An arginine stood out at this site on the VRR-NUC domain-containing protein: it projected from the target's N-terminal helix and hydrogen-bonded to the backbone of a 78-residue minibinder. Every structure here was computed, and every binding outcome was inferred from those models rather than measured.

Target sequence: MLLFRIFTINGCVRKIARKRRRRSEYSETSPHAAALRELEKNPDLIKRNHEHYEQVRVLDWLYRNMRYVYEHTHATPNGGLRGIRTAIKMVAEGQKKGYPDLSIDLACGGYHGMRIEMKHGRNRLTPEQLVWMTRLTEAGYYCFEARSAAEAIKAITEYVCLD

Starting binder: MSLEELEELLALAYPETVAEQYAAFKEFDKKLEKFLMTDPDEDEELYEKLYEKVVKMMDELKAEFEKLIEKYKKEAAQ

That arginine, target R20, met the turn between binder helices 2 and 3. Helix 1 covered the target's N-terminus, helix 3 followed the N-terminal helix, and helix 2 also reached a helix near the target's C-terminus. All mutations were in the binder, each mutant being made from, and compared with, the best design so far.

## Position 40

P to Y at position 40 was predicted to destabilize the complex greatly. The loop proline had rested against target R20, and the mutant could not be placed reliably on the target. Proline restricts the backbone, so a bulky tyrosine may have loosened or crowded the turn. Proline stayed.

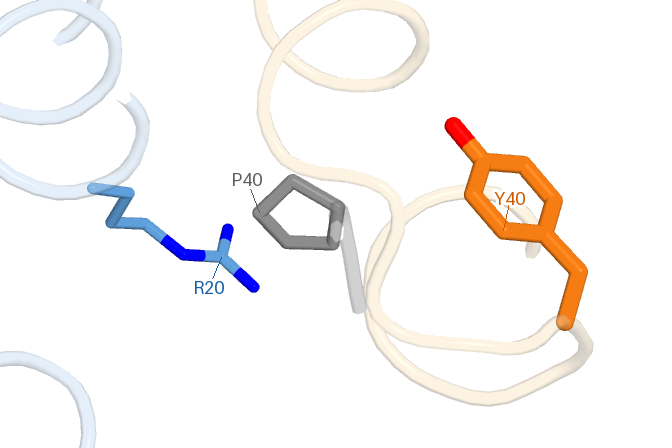
P to Y at position 40 near target R20, overlaid on the earlier pose, with the old side chain gray, the new one orange and target residues blue. Each close-up shows one of several predicted models, with close polar atoms joined by dashes; the text counts only contacts that most of the models share.

## Position 47

Y to Q at position 47 destabilized the modelled complex. From helix 3, the tyrosine had lain against target A17 and R20, whereas the mutant's placement was uncertain. Glutamine probably could not replace a ring's broad contact with an alanine methyl and an arginine side chain. The mutation was dropped.

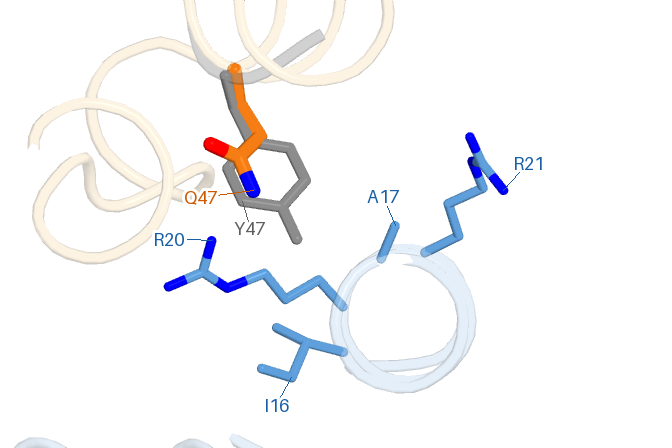
Y to Q at position 47, with target I16, A17, R20 and R21.

## Position 35

A large predicted destabilization followed F to Y at position 35. This helix 2 phenylalanine had only grazed target V13, A17 and R20, and the mutant gave no dependable binding geometry, so the contacts explained little. The added hydroxyl may have lacked room or a hydrogen-bond partner. Phenylalanine was retained.

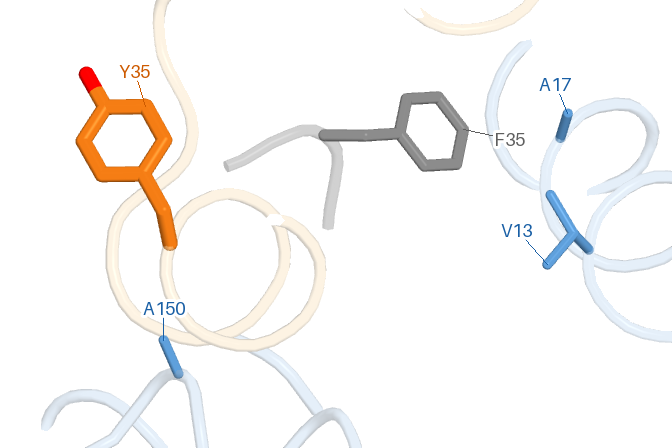
F to Y at position 35, overlaid on the earlier pose beside target V13, A17 and A150.

## Position 37

M to Q at position 37 was predicted to destabilize the complex severely and was discarded. At the end of helix 2, methionine had covered target A150 and I153. The mutant's contacts could not be established, but glutamine, though similar in length, would bring a polar amide to a nonpolar patch.

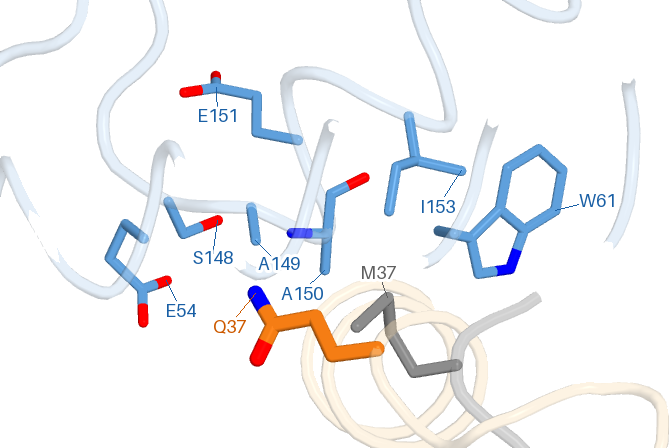
M to Q at position 37, overlaid on the earlier pose near target W61, A150 and I153.

## Position 51

With Y to E at position 51, the computed complex became far less stable. The helix 3 tyrosine had spanned target V13, R14 and A17, and the mutant found no convincing fit. Glutamate might seem suited to a nearby arginine, but its charge apparently could not compensate for losing the ring. Tyrosine remained.

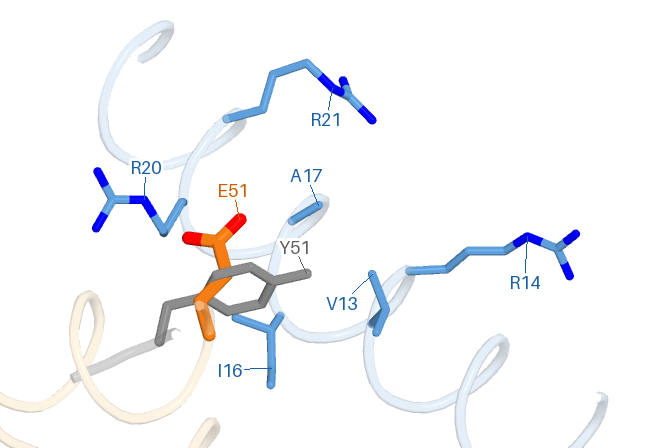
Y to E at position 51, with target residues including V13, R14 and A17.

## Positions 3, 25 and 51

This mutant combined L to A at position 3, F to Y at position 25 and Y to R at position 51, and was predicted to destabilize the complex greatly. Binder L3 had touched target L3 and F4, binder F25 had met target L2, R5 and I6, and binder Y51 had covered target V13, R14 and A17.

No reliable arrangement emerged. Lost nonpolar surface, a buried hydroxyl or repulsion from target R14 could each have contributed, and none of the mutations was kept.

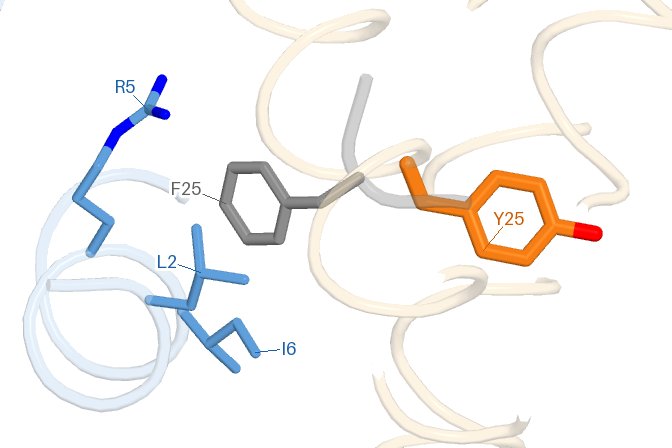
F to Y at position 25, overlaid on the earlier pose beside target L2, R5 and I6.

## Position 48

E to Q at position 48 was predicted to destabilize the complex. The helix 3 glutamate had leaned on target R21 and formed a salt bridge with it. The mutant's placement was unresolved, but glutamine preserves shape while removing charge, which suggested that the ion pair mattered. Glutamate stayed.

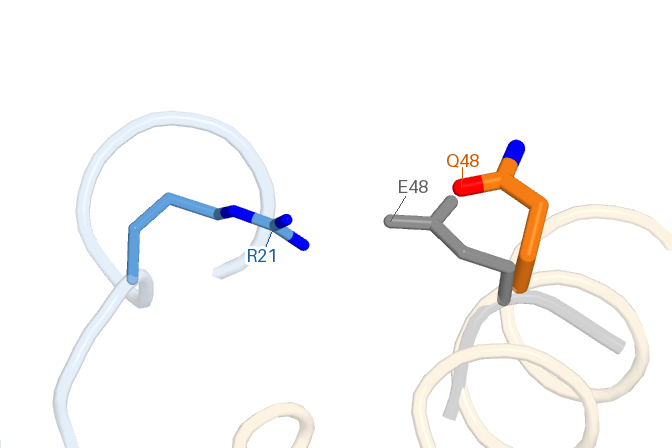
E to Q at position 48, beside target R21.

## Position 37 revisited

M to S at position 37 sharply destabilized the predicted complex and was set aside. No trustworthy pose was obtained, though serine was probably too short to cover target A150 and I153 as methionine had. Together with the glutamine mutant, this suggested a need for both reach and nonpolar character.

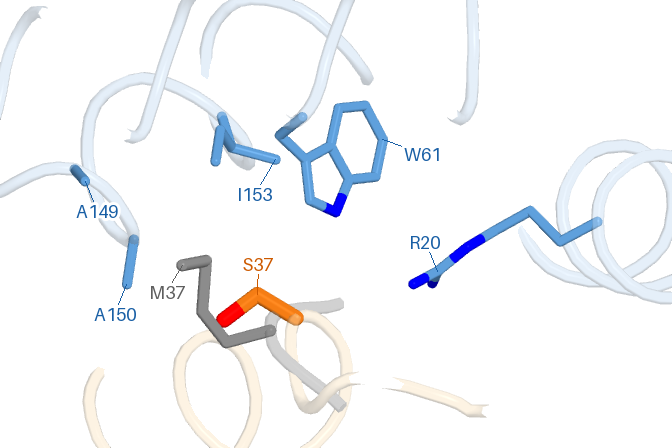
M to S at position 37, overlaid on the earlier pose near target W61, A150 and I153.

## Position 65

For F to L at position 65, the prediction was a much less stable complex. The helix 3 phenylalanine had sat against target L3 and I6, while the mutant could not be positioned with confidence. Leucine is also hydrophobic, so the ring's size or flatness probably mattered. The starting binder remained the best design so far.

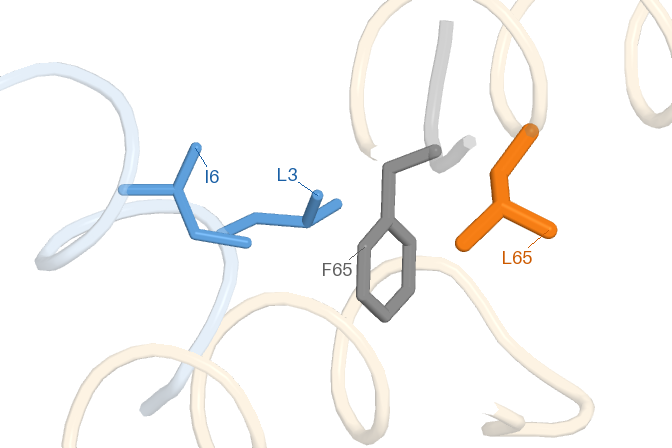
F to L at position 65, overlaid on the earlier pose beside target L3 and I6.

## Positions 26, 38 and 47

Together, K to A at position 26, T to V at position 38 and Y to F at position 47 were predicted to stabilize the complex. Neither residue at position 26 touched the target consistently. Binder V38 preserved threonine's backbone hydrogen bond to target R20, while binder F47 still covered target A17 and R20 and now reached R21.

Elsewhere, binder F35 gained a backbone hydrogen bond to target R20, and binder V55 lost contact with target R14. The turn may have settled more snugly around the arginine, but no single mutation could be credited. All three were carried forward.

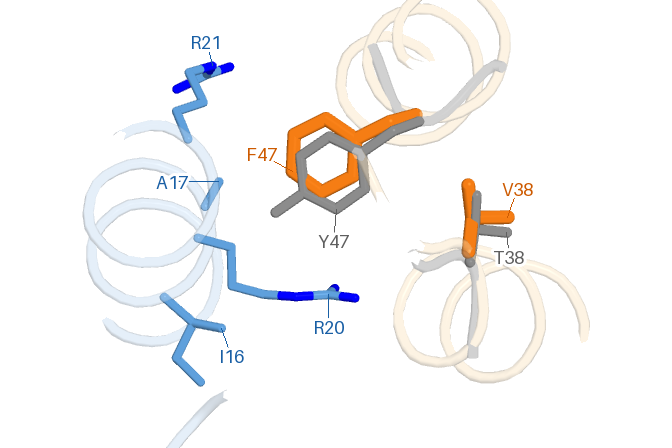
Y to F at position 47 and T to V at position 38, with target I16, A17, R20 and R21.

## Position 32

L to W at position 32 was predicted to stabilize the complex greatly. From helix 2, leucine had contacted only target K154. Tryptophan kept that contact, extended to target I9, V13 and T157, and hydrogen-bonded to target E158. Its broad ring apparently bridged the two target helices, and its ring NH offered a donor that leucine lacks.

Binder L36, V55 and K62 also gained contacts with target T157, V13 and N10, respectively. This mutant became the best design so far.

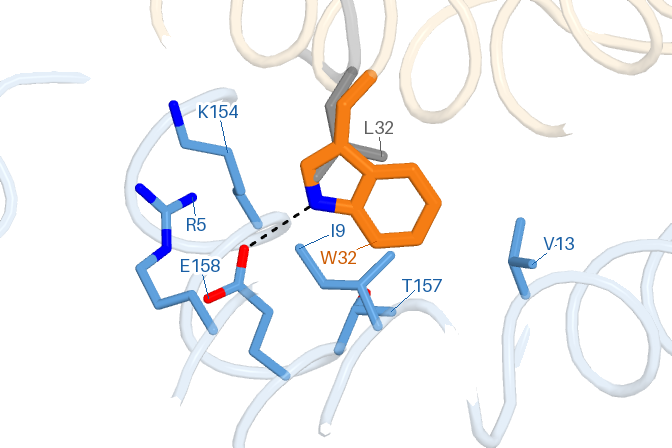
L to W at position 32, with target R5, I9, V13, K154, T157 and E158.

## Position 36

The modelled complex was destabilized by L to M at position 36. Both residues made backbone hydrogen bonds to target R20 and W61 and touched target W61 and T157, but methionine exchanged contact with target K154 for I153. Contacts also shifted around the target's N-terminus, and binder D29 lost its salt bridge to target R5. Branched leucine may have seated helix 2 better than flexible methionine, and it was retained.

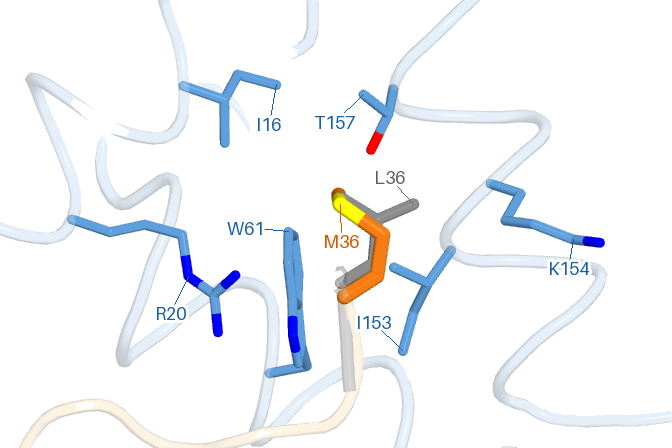
L to M at position 36, with target residues including R20, W61, I153, K154 and T157.

## Position 58

M to I at position 58 stabilized the computed complex. Both side chains met target I6, I9 and N10, so their partners alone did not explain the gain. Elsewhere, binder K62 gained a hydrogen bond to target N10, binder L61 and D41 picked up target I6 and S24, respectively, and binder L6 lost target L3. The more rigid isoleucine perhaps adjusted how helix 3 lay. It was carried forward.

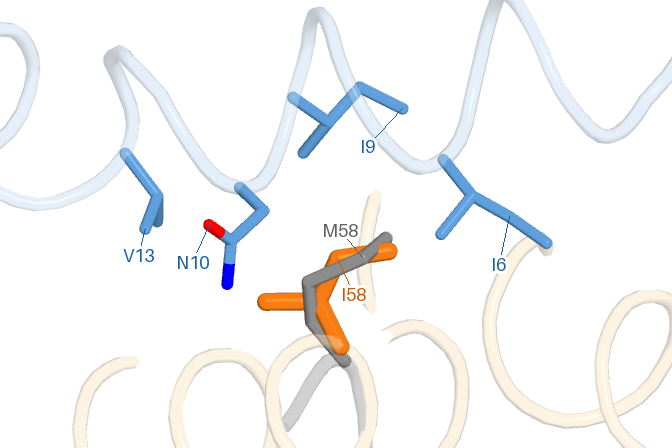
M to I at position 58, with target I6, I9, N10 and V13.

## Position 33

E to L at position 33 left predicted stability essentially unchanged. The helix 2 glutamate had touched target A150 and formed a salt bridge with target K154. Leucine lay against both, while binder D41 lost contact with target S24. Nonpolar contact with the lysine's carbon chain may have offset the lost ion pair. Glutamate was kept.

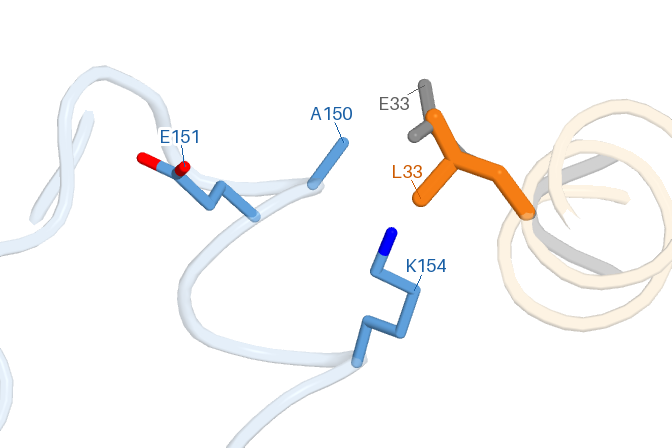
E to L at position 33, with target A150, E151 and K154.

## Positions 39, 51 and 61

D to E at position 39, Y to R at position 51 and L to K at position 61 were jointly predicted to destabilize the complex severely. Binder D39 had formed a salt bridge with target R64, binder Y51 had covered target R14 and A17, and binder L61 had touched target I6.

The mutant had no credible placement and was discarded. Positive charges facing an arginine and a nonpolar patch were plausible causes, as was a longer side chain in the loop, but their effects could not be separated.

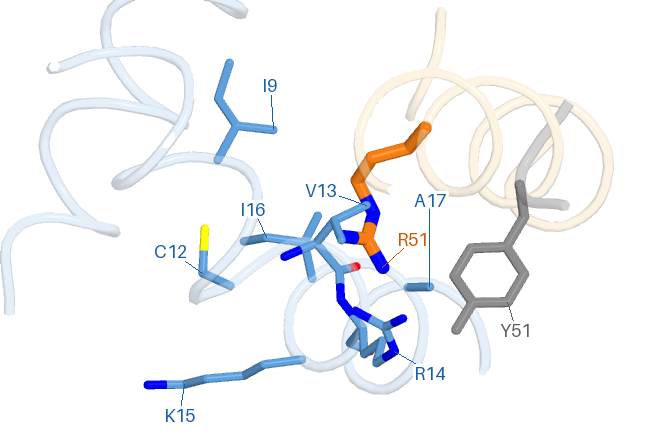
Y to R at position 51, overlaid on the earlier pose near target V13, R14 and A17.

## Position 36 revisited

L to Q at position 36 brought a large predicted destabilization and was not adopted. The backbone hydrogen bonds to target R20 and W61 survived, as did contact with target T157, and binder W32 gained contact with target V13. Like methionine, however, glutamine lost target K154. The cost of partly burying an amide may explain why it fared worse.

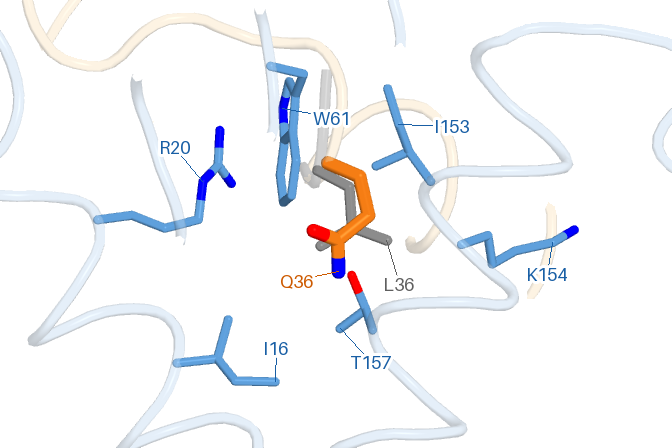
L to Q at position 36, with target residues including R20, W61, K154 and T157.

## The resulting design

The best design overall carried K to A at position 26, L to W at position 32, T to V at position 38, Y to F at position 47 and M to I at position 58. Its confidently modelled complex was predicted to be far more stable than the starting one.

Final binder: MSLEELEELLALAYPETVAEQYAAFAEFDKKWEKFLMVDPDEDEELFEKLYEKVVKMIDELKAEFEKLIEKYKKEAAQ

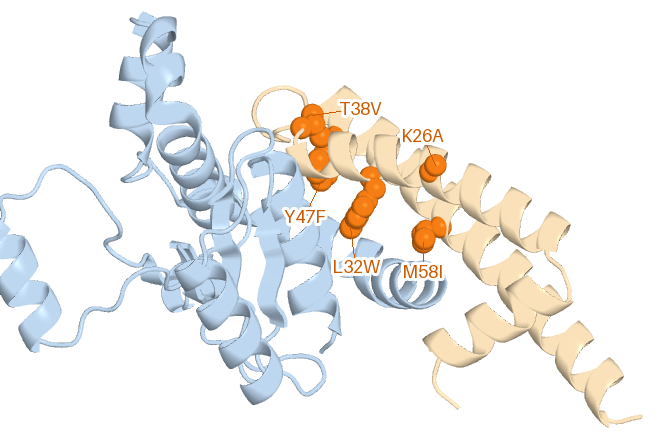
The whole final complex, with the target pale blue, the binder pale orange and side chains that differ from the start as orange spheres.

On binder helix 2, the predictions favored tryptophan at position 32 to span both target helices, phenylalanine at 35, leucine at 36 and a long nonpolar side chain at 37. Position 33 accepted glutamate or leucine. Around target R20, they favored a turn offering backbone hydrogen bonds, with proline at binder position 40. Along helix 3, they favored aromatic rings at 47, 51 and 65, isoleucine at 58, and a negative charge at 48 facing target R21.

The changes to avoid, by these predictions, were polar replacements for nonpolar or aromatic contacts, a smaller side chain at 65, an added hydroxyl at 35 and loss of the charge at 48. Despite its many arginines, this target mostly favored well-fitted hydrophobic side chains in the models.